Researcher: The target is an Hpt domain-containing protein from Zhongshania.

Target sequence: MILDPLRVQDITQNKTKLITALAQLFLSELPDMINAVEHAFKQGDKKALSDNVHRLKSALGNFANSSYYQEVGALERNALEHDAAQWQQDWLTAKEKLNTLIIELKQMAGL

Starting nanobody: QWQLVESGGGLVQAGGSLRLSCTASGFLSDAWLKGWYRQTAGNEREWVAFISSSGRAAYADSVKGRFTISRDNAKNTVYLQMNSLKPEDTAVYYCATLKVPGGPLYEYWGQGTPVTVSS

This is the structural model for those sequences.
């Protein structure tokens, strides 16, 4: 499980309407955050890559377990000085887990 | 050093308006989600509104249509415009942000700004 349901329950006081509202905010913005990361990577803009991974990390940290949060943190740190093929491989692995987070969060939020 | 500072509370007649402000500093200034909770004596804090860094907002049913949350990222400030105030809106209003995993949940609350709505 990529989602941290106890963290979500704690910040929302387990109130269904608030869980749904937070999930909808995150899910509505997530495509733009992913696109910004991938665009920066395609351009070879390492500063923009680091900044955009940081923004994604900040948002998903409200929902994700500590292990996945740290995995995305490594992508941020490695964005400035990386082997492009290795970084892309690590990103694709993290993106699969992000898709799992989306499914889990939708289920928790009744979406 | 980081902190949240609320201001703008006070005494207002029912039907009146107030604008609350919350300024974030340091690490808190770039949090994705910021918002407002409120608390009456002897009760748990109640969610009021959240706003994301892109400006998307969500509201509790009890305040929809009356309160508006907004954000000025250049000033690291979040606002709560409260219109058509009712006596049941009387509470201490807290600004909050969520810290990432590895710190306390609900890591930062401001000191609170009291709002009293008289009938």
């Amino acid at each position: 499980m990529i989602l941290d349901p106890l963290r979500v329950q704690d910040i929302t006081q387990n109130k269904t309407k608030l869980i749904t509202a937070l999930a909808q905010l995150f899910l509505s913005e997530l495509p733009d955050m992913i696109n910004a990361v991938e665009h920066a990577f395609k351009q070879g803009d390492k500063k923009a890559l680091s900044d955009n991974v940081h923004r994604l990390k900040s948002a998903l940290g409200n929902f994700a377990n500590s292990s996945y949060y740290q995995e995305v943190g490594a992508l941020e740190r490695n964005a400035l000085e990386h082997d492009a093929a290795q970084w892309q491989q690590d990103w694709l692995t993290a993106k699969e887990k992000l898709n799992t987070l989306i499914i889990e969060l939708k289920q928790m939020a009744g979406l | 050093q980081w902190q949240l500072v609320e201001s703008g509370g006070g005494l207002v007649q029912a039907g009146g308006s107030l604008r609350l402000s919350c300024t974030a500093s340091g690490f808190l200034s770039d949090a994705w989600l910021k918002g407002w909770y409120r608390q009456t004596a002897g009760n748990e804090r109640e969610w009021v509104a959240f706003i994301s860094s892109s400006g998307r907002a969500a509201y509790a049913d009890s305040v929809k249509g009356r309160f508006t949350i907004s954000r000025d990222n250049a000033k690291n400030t979040v606002y709560l415009q409260m219109n058509s105030l009712k006596p049941e809106d009387t509470a201490v209003y807290y600004c909050a942000t969520l810290k990432v995993p590895g710190g306390p949940l609900y890591e930062y609350w401001g000191q609170g700004t009291p709002v009293t709505v008289s009938s």

Modeller: All structures and binding effects here are computed predictions, not measurements.

Researcher: Numbering each chain sequentially, does the binder's CDR3 change Pro101Tyr help or hurt?

Modeller: It is predicted to help, and is kept. Proline touches only target Tyr69. Tyrosine also reaches target Arg7, Gly61 and Ser66 and hydrogen-bonds to the backbone of Ala64 and Ser66, so its larger, hydroxyl-tipped ring probably suits this patch.

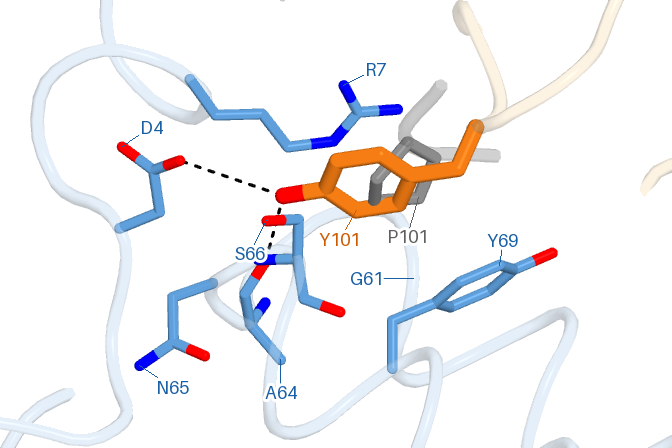
Pro101Tyr near target Arg7, Ser66 and Tyr69, with the old side chain gray, the new one orange and target residues blue. Dashes in these pictures mark polar contacts in a single prediction; only those that persist from model to model count as bonds in the text.

Researcher: Does Lys99Gln in CDR3 give the target a stronger partner than the best design so far?

Modeller: No, a weaker one is predicted. Lysine forms a salt bridge with target Asp10 and a backbone hydrogen bond to Arg7. Neutral glutamine loses both and only grazes target Ser58, suggesting the charge matters.

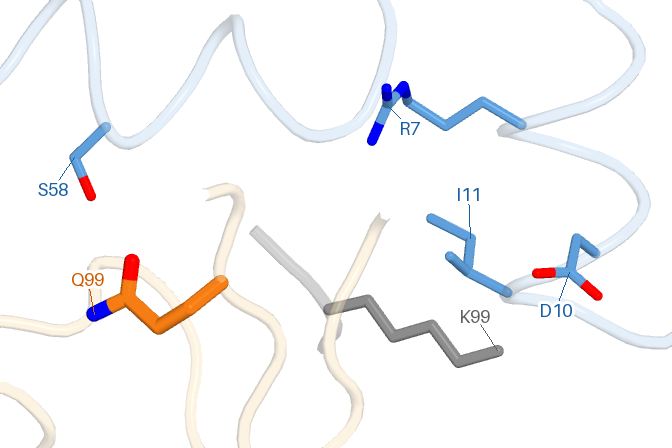
Lys99Gln near target Arg7, Asp10 and Ser58.

Researcher: Is Trp32Tyr + Tyr101Pro predicted to bind more strongly?

Modeller: No, it appears weaker. In CDR1, Tyr32 keeps most of tryptophan's contacts but loses target Phe63 and the backbone bond to Ser58. Restoring Pro101 undoes the earlier gain, so Tyr32 cannot be singled out.

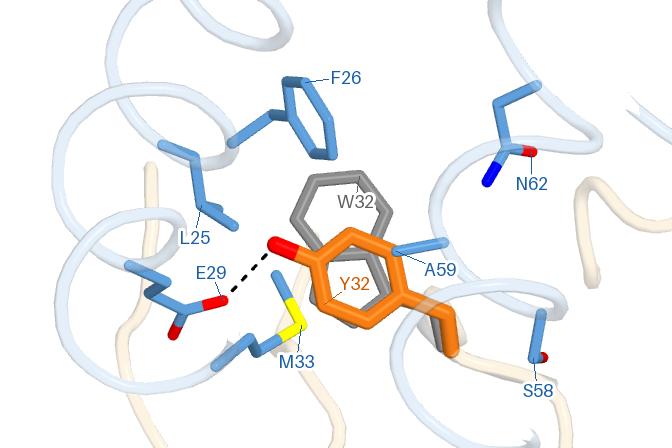
Trp32Tyr near target Leu25, Phe26 and Glu29.

Researcher: Does Trp32Phe help or hurt?

Modeller: Neither, in the model, so tryptophan stays. Phenylalanine still sits against target Phe26, Glu29 and Ala59 but cannot hydrogen-bond to Glu29. Neighbours may compensate: binder Leu33 meets target Leu25, and binder Arg56 pairs with Glu29.

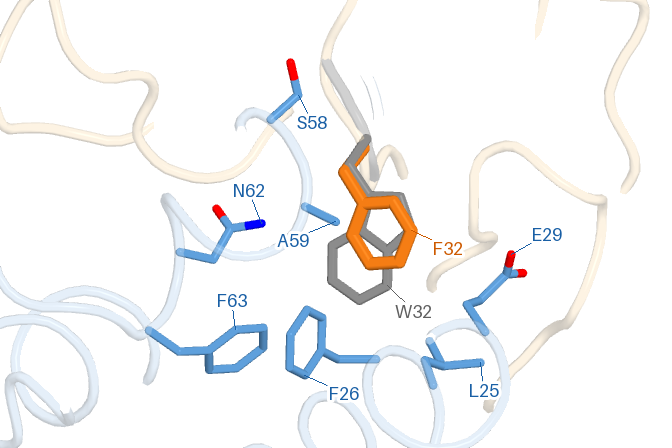
Trp32Phe near target Phe26, Glu29 and Ala59.

Researcher: Does Phe50Met + Ser54Gly in CDR2 make a stronger partner?

Modeller: Yes, a stronger one is predicted, and both changes carry forward. Phenylalanine touches target Leu18, whereas flexible methionine spans the hydrophobic helix face of Leu18, Leu22 and Leu25. Gly54 bonds to target Glu29 through its backbone, replacing serine's bond. Either change could be responsible.

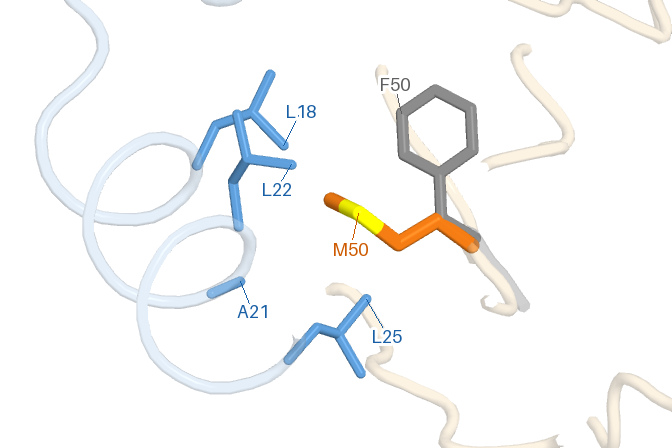
Phe50Met near target Leu18, Leu22 and Leu25.

Researcher: Is Ser52Tyr + Ser53Gly, also in CDR2, predicted to bind more strongly?

Modeller: No, it appears far weaker. The serines' hydrogen bonds to target Glu29 and Arg55 disappear. Tyr52 lies against target Leu25, Glu29 and Ala59, perhaps crowding binder Trp32, which loses its Leu25 contact and Glu29 bond.

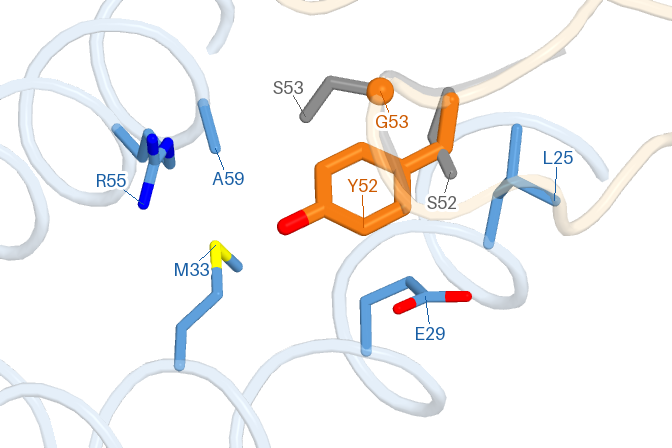
Ser52Tyr + Ser53Gly near target Leu25, Glu29 and Arg55.

Researcher: Does Asp30Thr in CDR1 help or hurt?

Modeller: It hurts predicted binding badly. Aspartate's hydrogen bond to target His54 gives way to a backbone bond to Ser58. A carboxylate may suit that histidine better than a neutral, branched side chain.

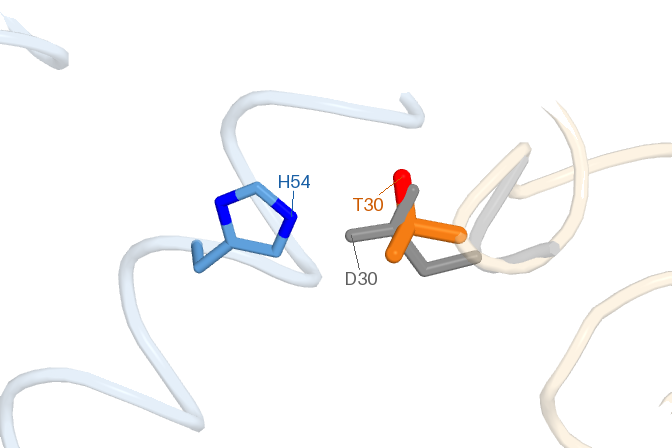
Asp30Thr near target His54.

Researcher: Does Leu33Ile + Ser52Asp give the target a stronger partner?

Modeller: No, a much weaker one is expected. In CDR1, Ile33 rests against target Leu22, which leucine only grazes. But Asp52 replaces a hydrogen bond to target Glu29 with a nearby negative charge, probably causing repulsion.

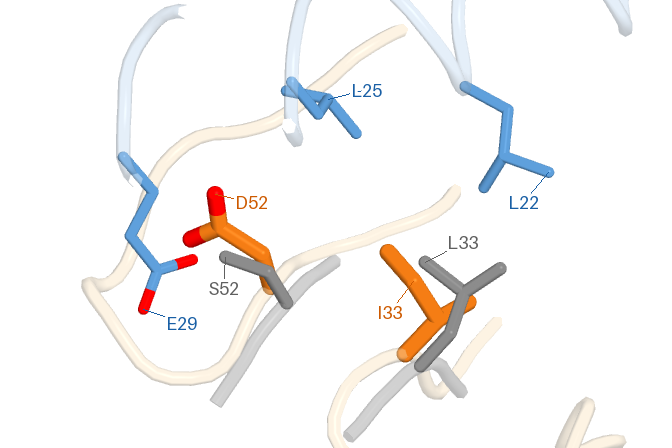
Leu33Ile + Ser52Asp near target Leu22, Leu25 and Glu29.

Researcher: Is Asp30Ser + Ala57Ile predicted to bind more strongly?

Modeller: No, far more weakly. Ser30 still bonds to target His54, and CDR2 position 57 skims target Leu25 either way, so the local contacts explain little. The missing charge may matter, as may binder Leu105 losing target Arg7 and Ile11.

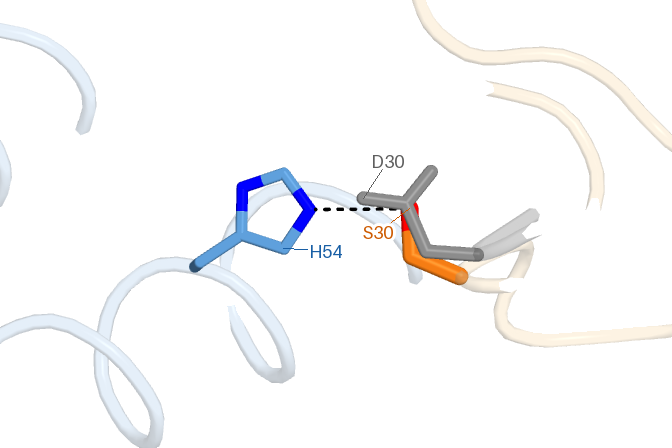
Asp30Ser near target His54.

Researcher: Does Ser53Gly + Arg56Gly in CDR2 help or hurt?

Modeller: It hurts, by prediction. Arg56 lies along target Ser28 and Glu29, bonds to the Ser28 backbone and forms a salt bridge with Asp32. The glycines give up these interactions and binder Ser53's bond to target Arg55.

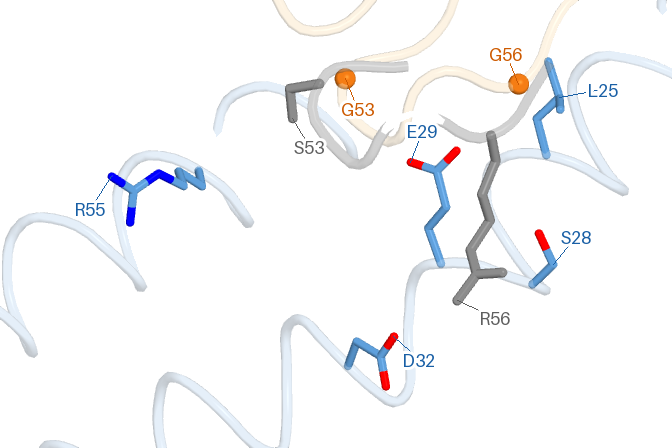
Ser53Gly + Arg56Gly near target Ser28, Asp32 and Arg55.

Researcher: Does Ser53Arg + Val100Met make a stronger partner?

Modeller: No, a far weaker one in the model. Arg53 puts a positive charge beside target Arg55, where serine offers a hydrogen bond. In CDR3, Met100 loses valine's fit against target Gly61 and Tyr69. Both could contribute.

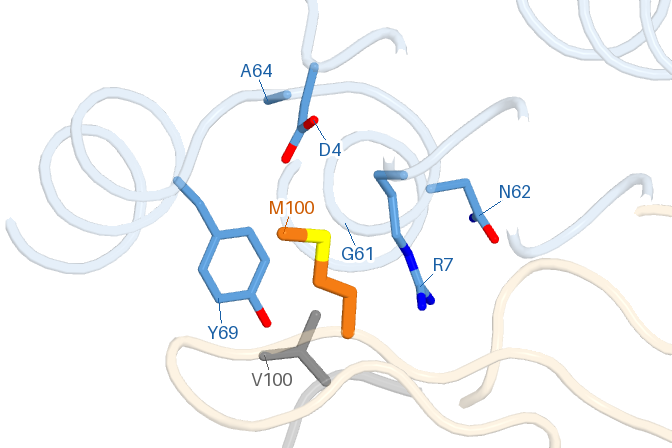
Val100Met near target Arg7, Gly61 and Tyr69.

Researcher: Is Asp30Ser + Pro104Trp predicted to bind more strongly?

Modeller: No, it appears weaker. This time Ser30 loses the bond to target His54. In CDR3, Pro104 brushes target Arg7, while bulky tryptophan finds no lasting contact, and binder Gly103 loses its backbone bond to Arg7.

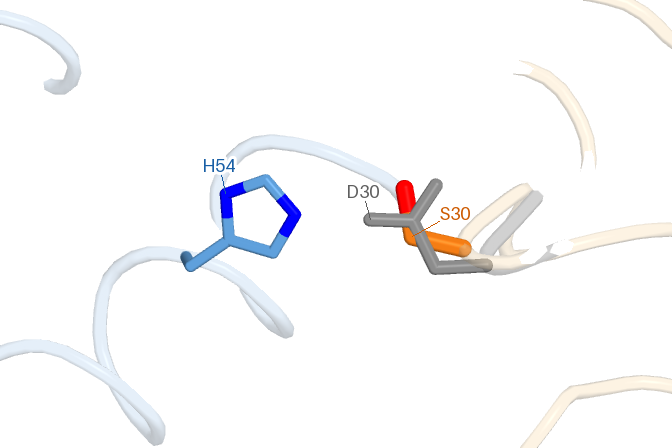
Asp30Ser beside target His54.

Researcher: Does Glu107Leu in CDR3 help or hurt?

Modeller: Neither, by prediction, and it is not kept. Glutamate only skims target Asp10 and Ile11, and leucine makes no stable contact, which suggests a peripheral position.

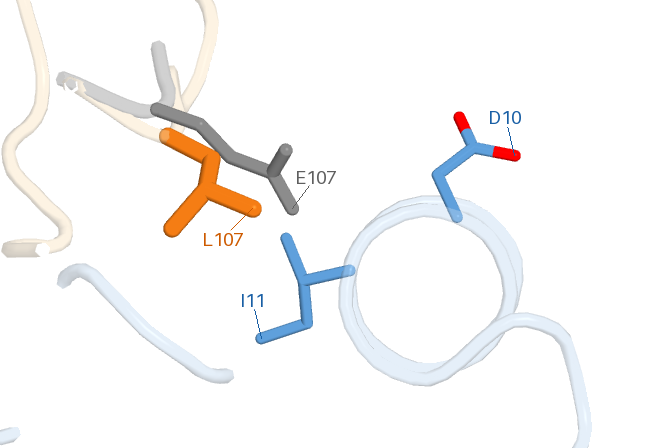
Glu107Leu near target Asp10 and Ile11.

Researcher: Does Trp32Thr + Ser53Lys give the target a stronger partner?

Modeller: No, a far weaker one is predicted. The binder cannot be placed reliably, so its new contacts are unknown. Removing the ring beside target Phe26 and adding positive charge near target Arg55 are plausible causes.

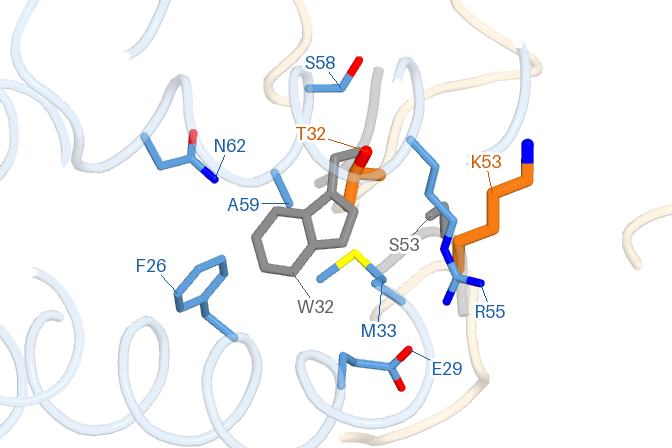
Trp32Thr + Ser53Lys with target Phe26, Glu29 and Arg55.

Researcher: Is Trp32Met + Ser53Arg predicted to bind more strongly?

Modeller: No, it appears much weaker. Methionine touches target Phe26, Glu29 and Ala59 but lacks tryptophan's breadth and hydrogen bond. Arg53 again meets target Arg55, so the missing ring and likely repulsion cannot be separated.

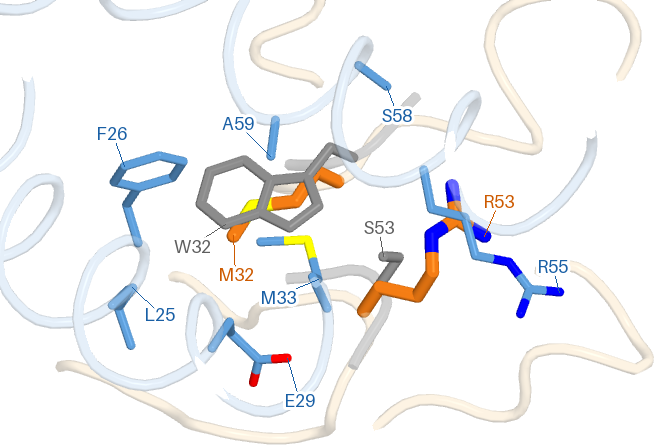
Trp32Met + Ser53Arg near target Phe26, Arg55 and Ala59.

Researcher: Does Leu105Asp in CDR3 help or hurt?

Modeller: It is expected to hurt. Leucine nestles against target Arg7 and Ile11, while aspartate holds neither. Despite arginine's charge, this spot seems to favor a nonpolar side chain.

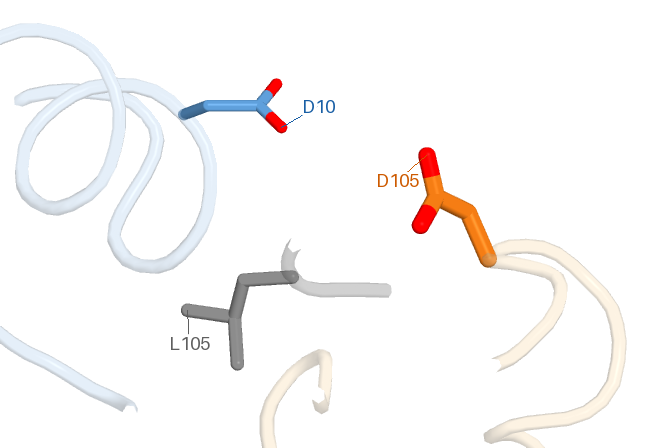
Leu105Asp near target Asp10, with the old binder overlaid on the new pose.

Researcher: Does Asp30Asn + Gly54Thr make a stronger partner?

Modeller: No, a much weaker one is computed. Asparagine resembles aspartate without its charge, and loses target His54. Thr54 touches and bonds to target Glu29, but binder Trp32 loses packing against Glu29 and Phe63. Either change may contribute.

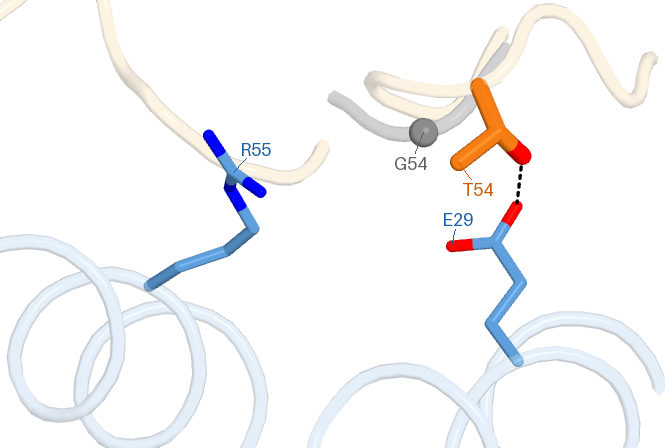
Gly54Thr near target Glu29 and Arg55.

Researcher: Is Ala57Val predicted to bind more strongly?

Modeller: No, it appears comparable, so alanine stays. Both residues merely graze target Leu25, and the extra bulk adds no contact.

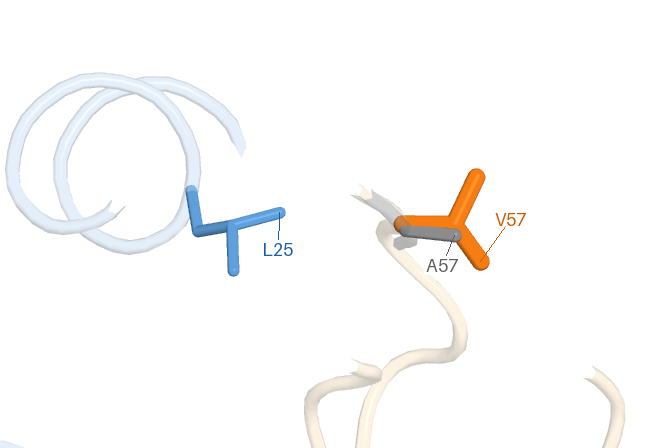
Ala57Val near target Leu25.

Researcher: Does Trp32Phe + Glu107Met help or hurt?

Modeller: It helps in the prediction, and both are kept. Phe32 retains target Phe26, Glu29 and Ala59, binder Leu33 gains target Leu25, and Met107 only brushes target Ile11. These contacts do not explain the gain. Trp32Phe alone is neutral in an earlier design and Glu107Met is untested alone, so neither earns sole credit.

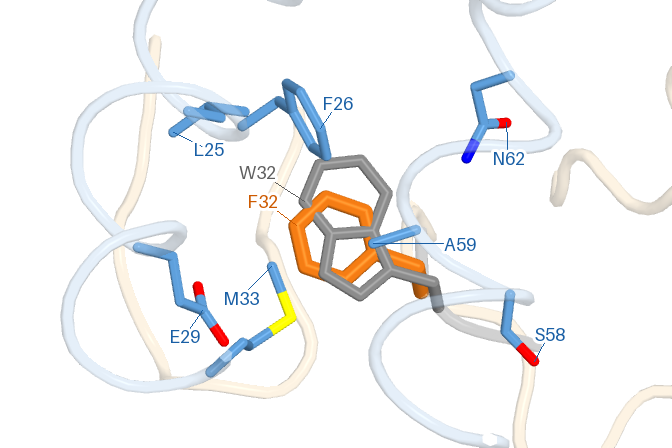
Trp32Phe near target Leu25, Phe26, Glu29 and Ala59.

Researcher: Which design is best overall?

Modeller: The one carrying Trp32Phe + Phe50Met + Ser54Gly + Pro101Tyr + Glu107Met. It has a confidently modelled interface and is predicted to bind far better than the start.

Final sequence: QWQLVESGGGLVQAGGSLRLSCTASGFLSDAFLKGWYRQTAGNEREWVAMISSGGRAAYADSVKGRFTISRDNAKNTVYLQMNSLKPEDTAVYYCATLKVYGGPLYMYWGQGTPVTVSS

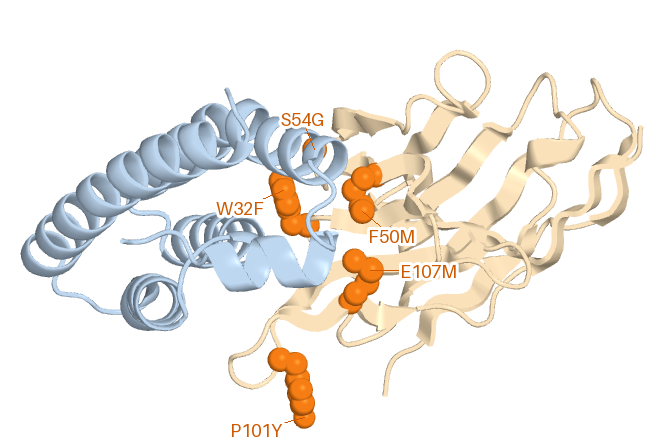
The final complex, with the target pale blue, the binder pale orange and side chains differing from the start as orange spheres.

Researcher: What does this target want from a binder?

Modeller: In CDR1, the predictions favor Asp30 facing target His54 and an aromatic residue at 32 against target Phe26 and Ala59. Nonpolar binder residues Leu33, Trp47, Met50 and Ala58 cover the target helix from Leu18 to Leu25.

In CDR2, they favor small residues at 52 to 54, with Ser52 and Gly54 bonding to target Glu29, and Arg56 reaching target Asp32. In CDR3, they favor Lys99, compact Val100 against target Gly61 and Tyr69, and Leu105 against target Arg7 and Ile11. Tyr101 is favored over proline, although neither it nor Lys99 shows steady contacts in the final model.

The predictions argue against replacing Asp30, charging position 105, or placing like charges beside target Glu29 or Arg55, though that last lesson rests on paired changes.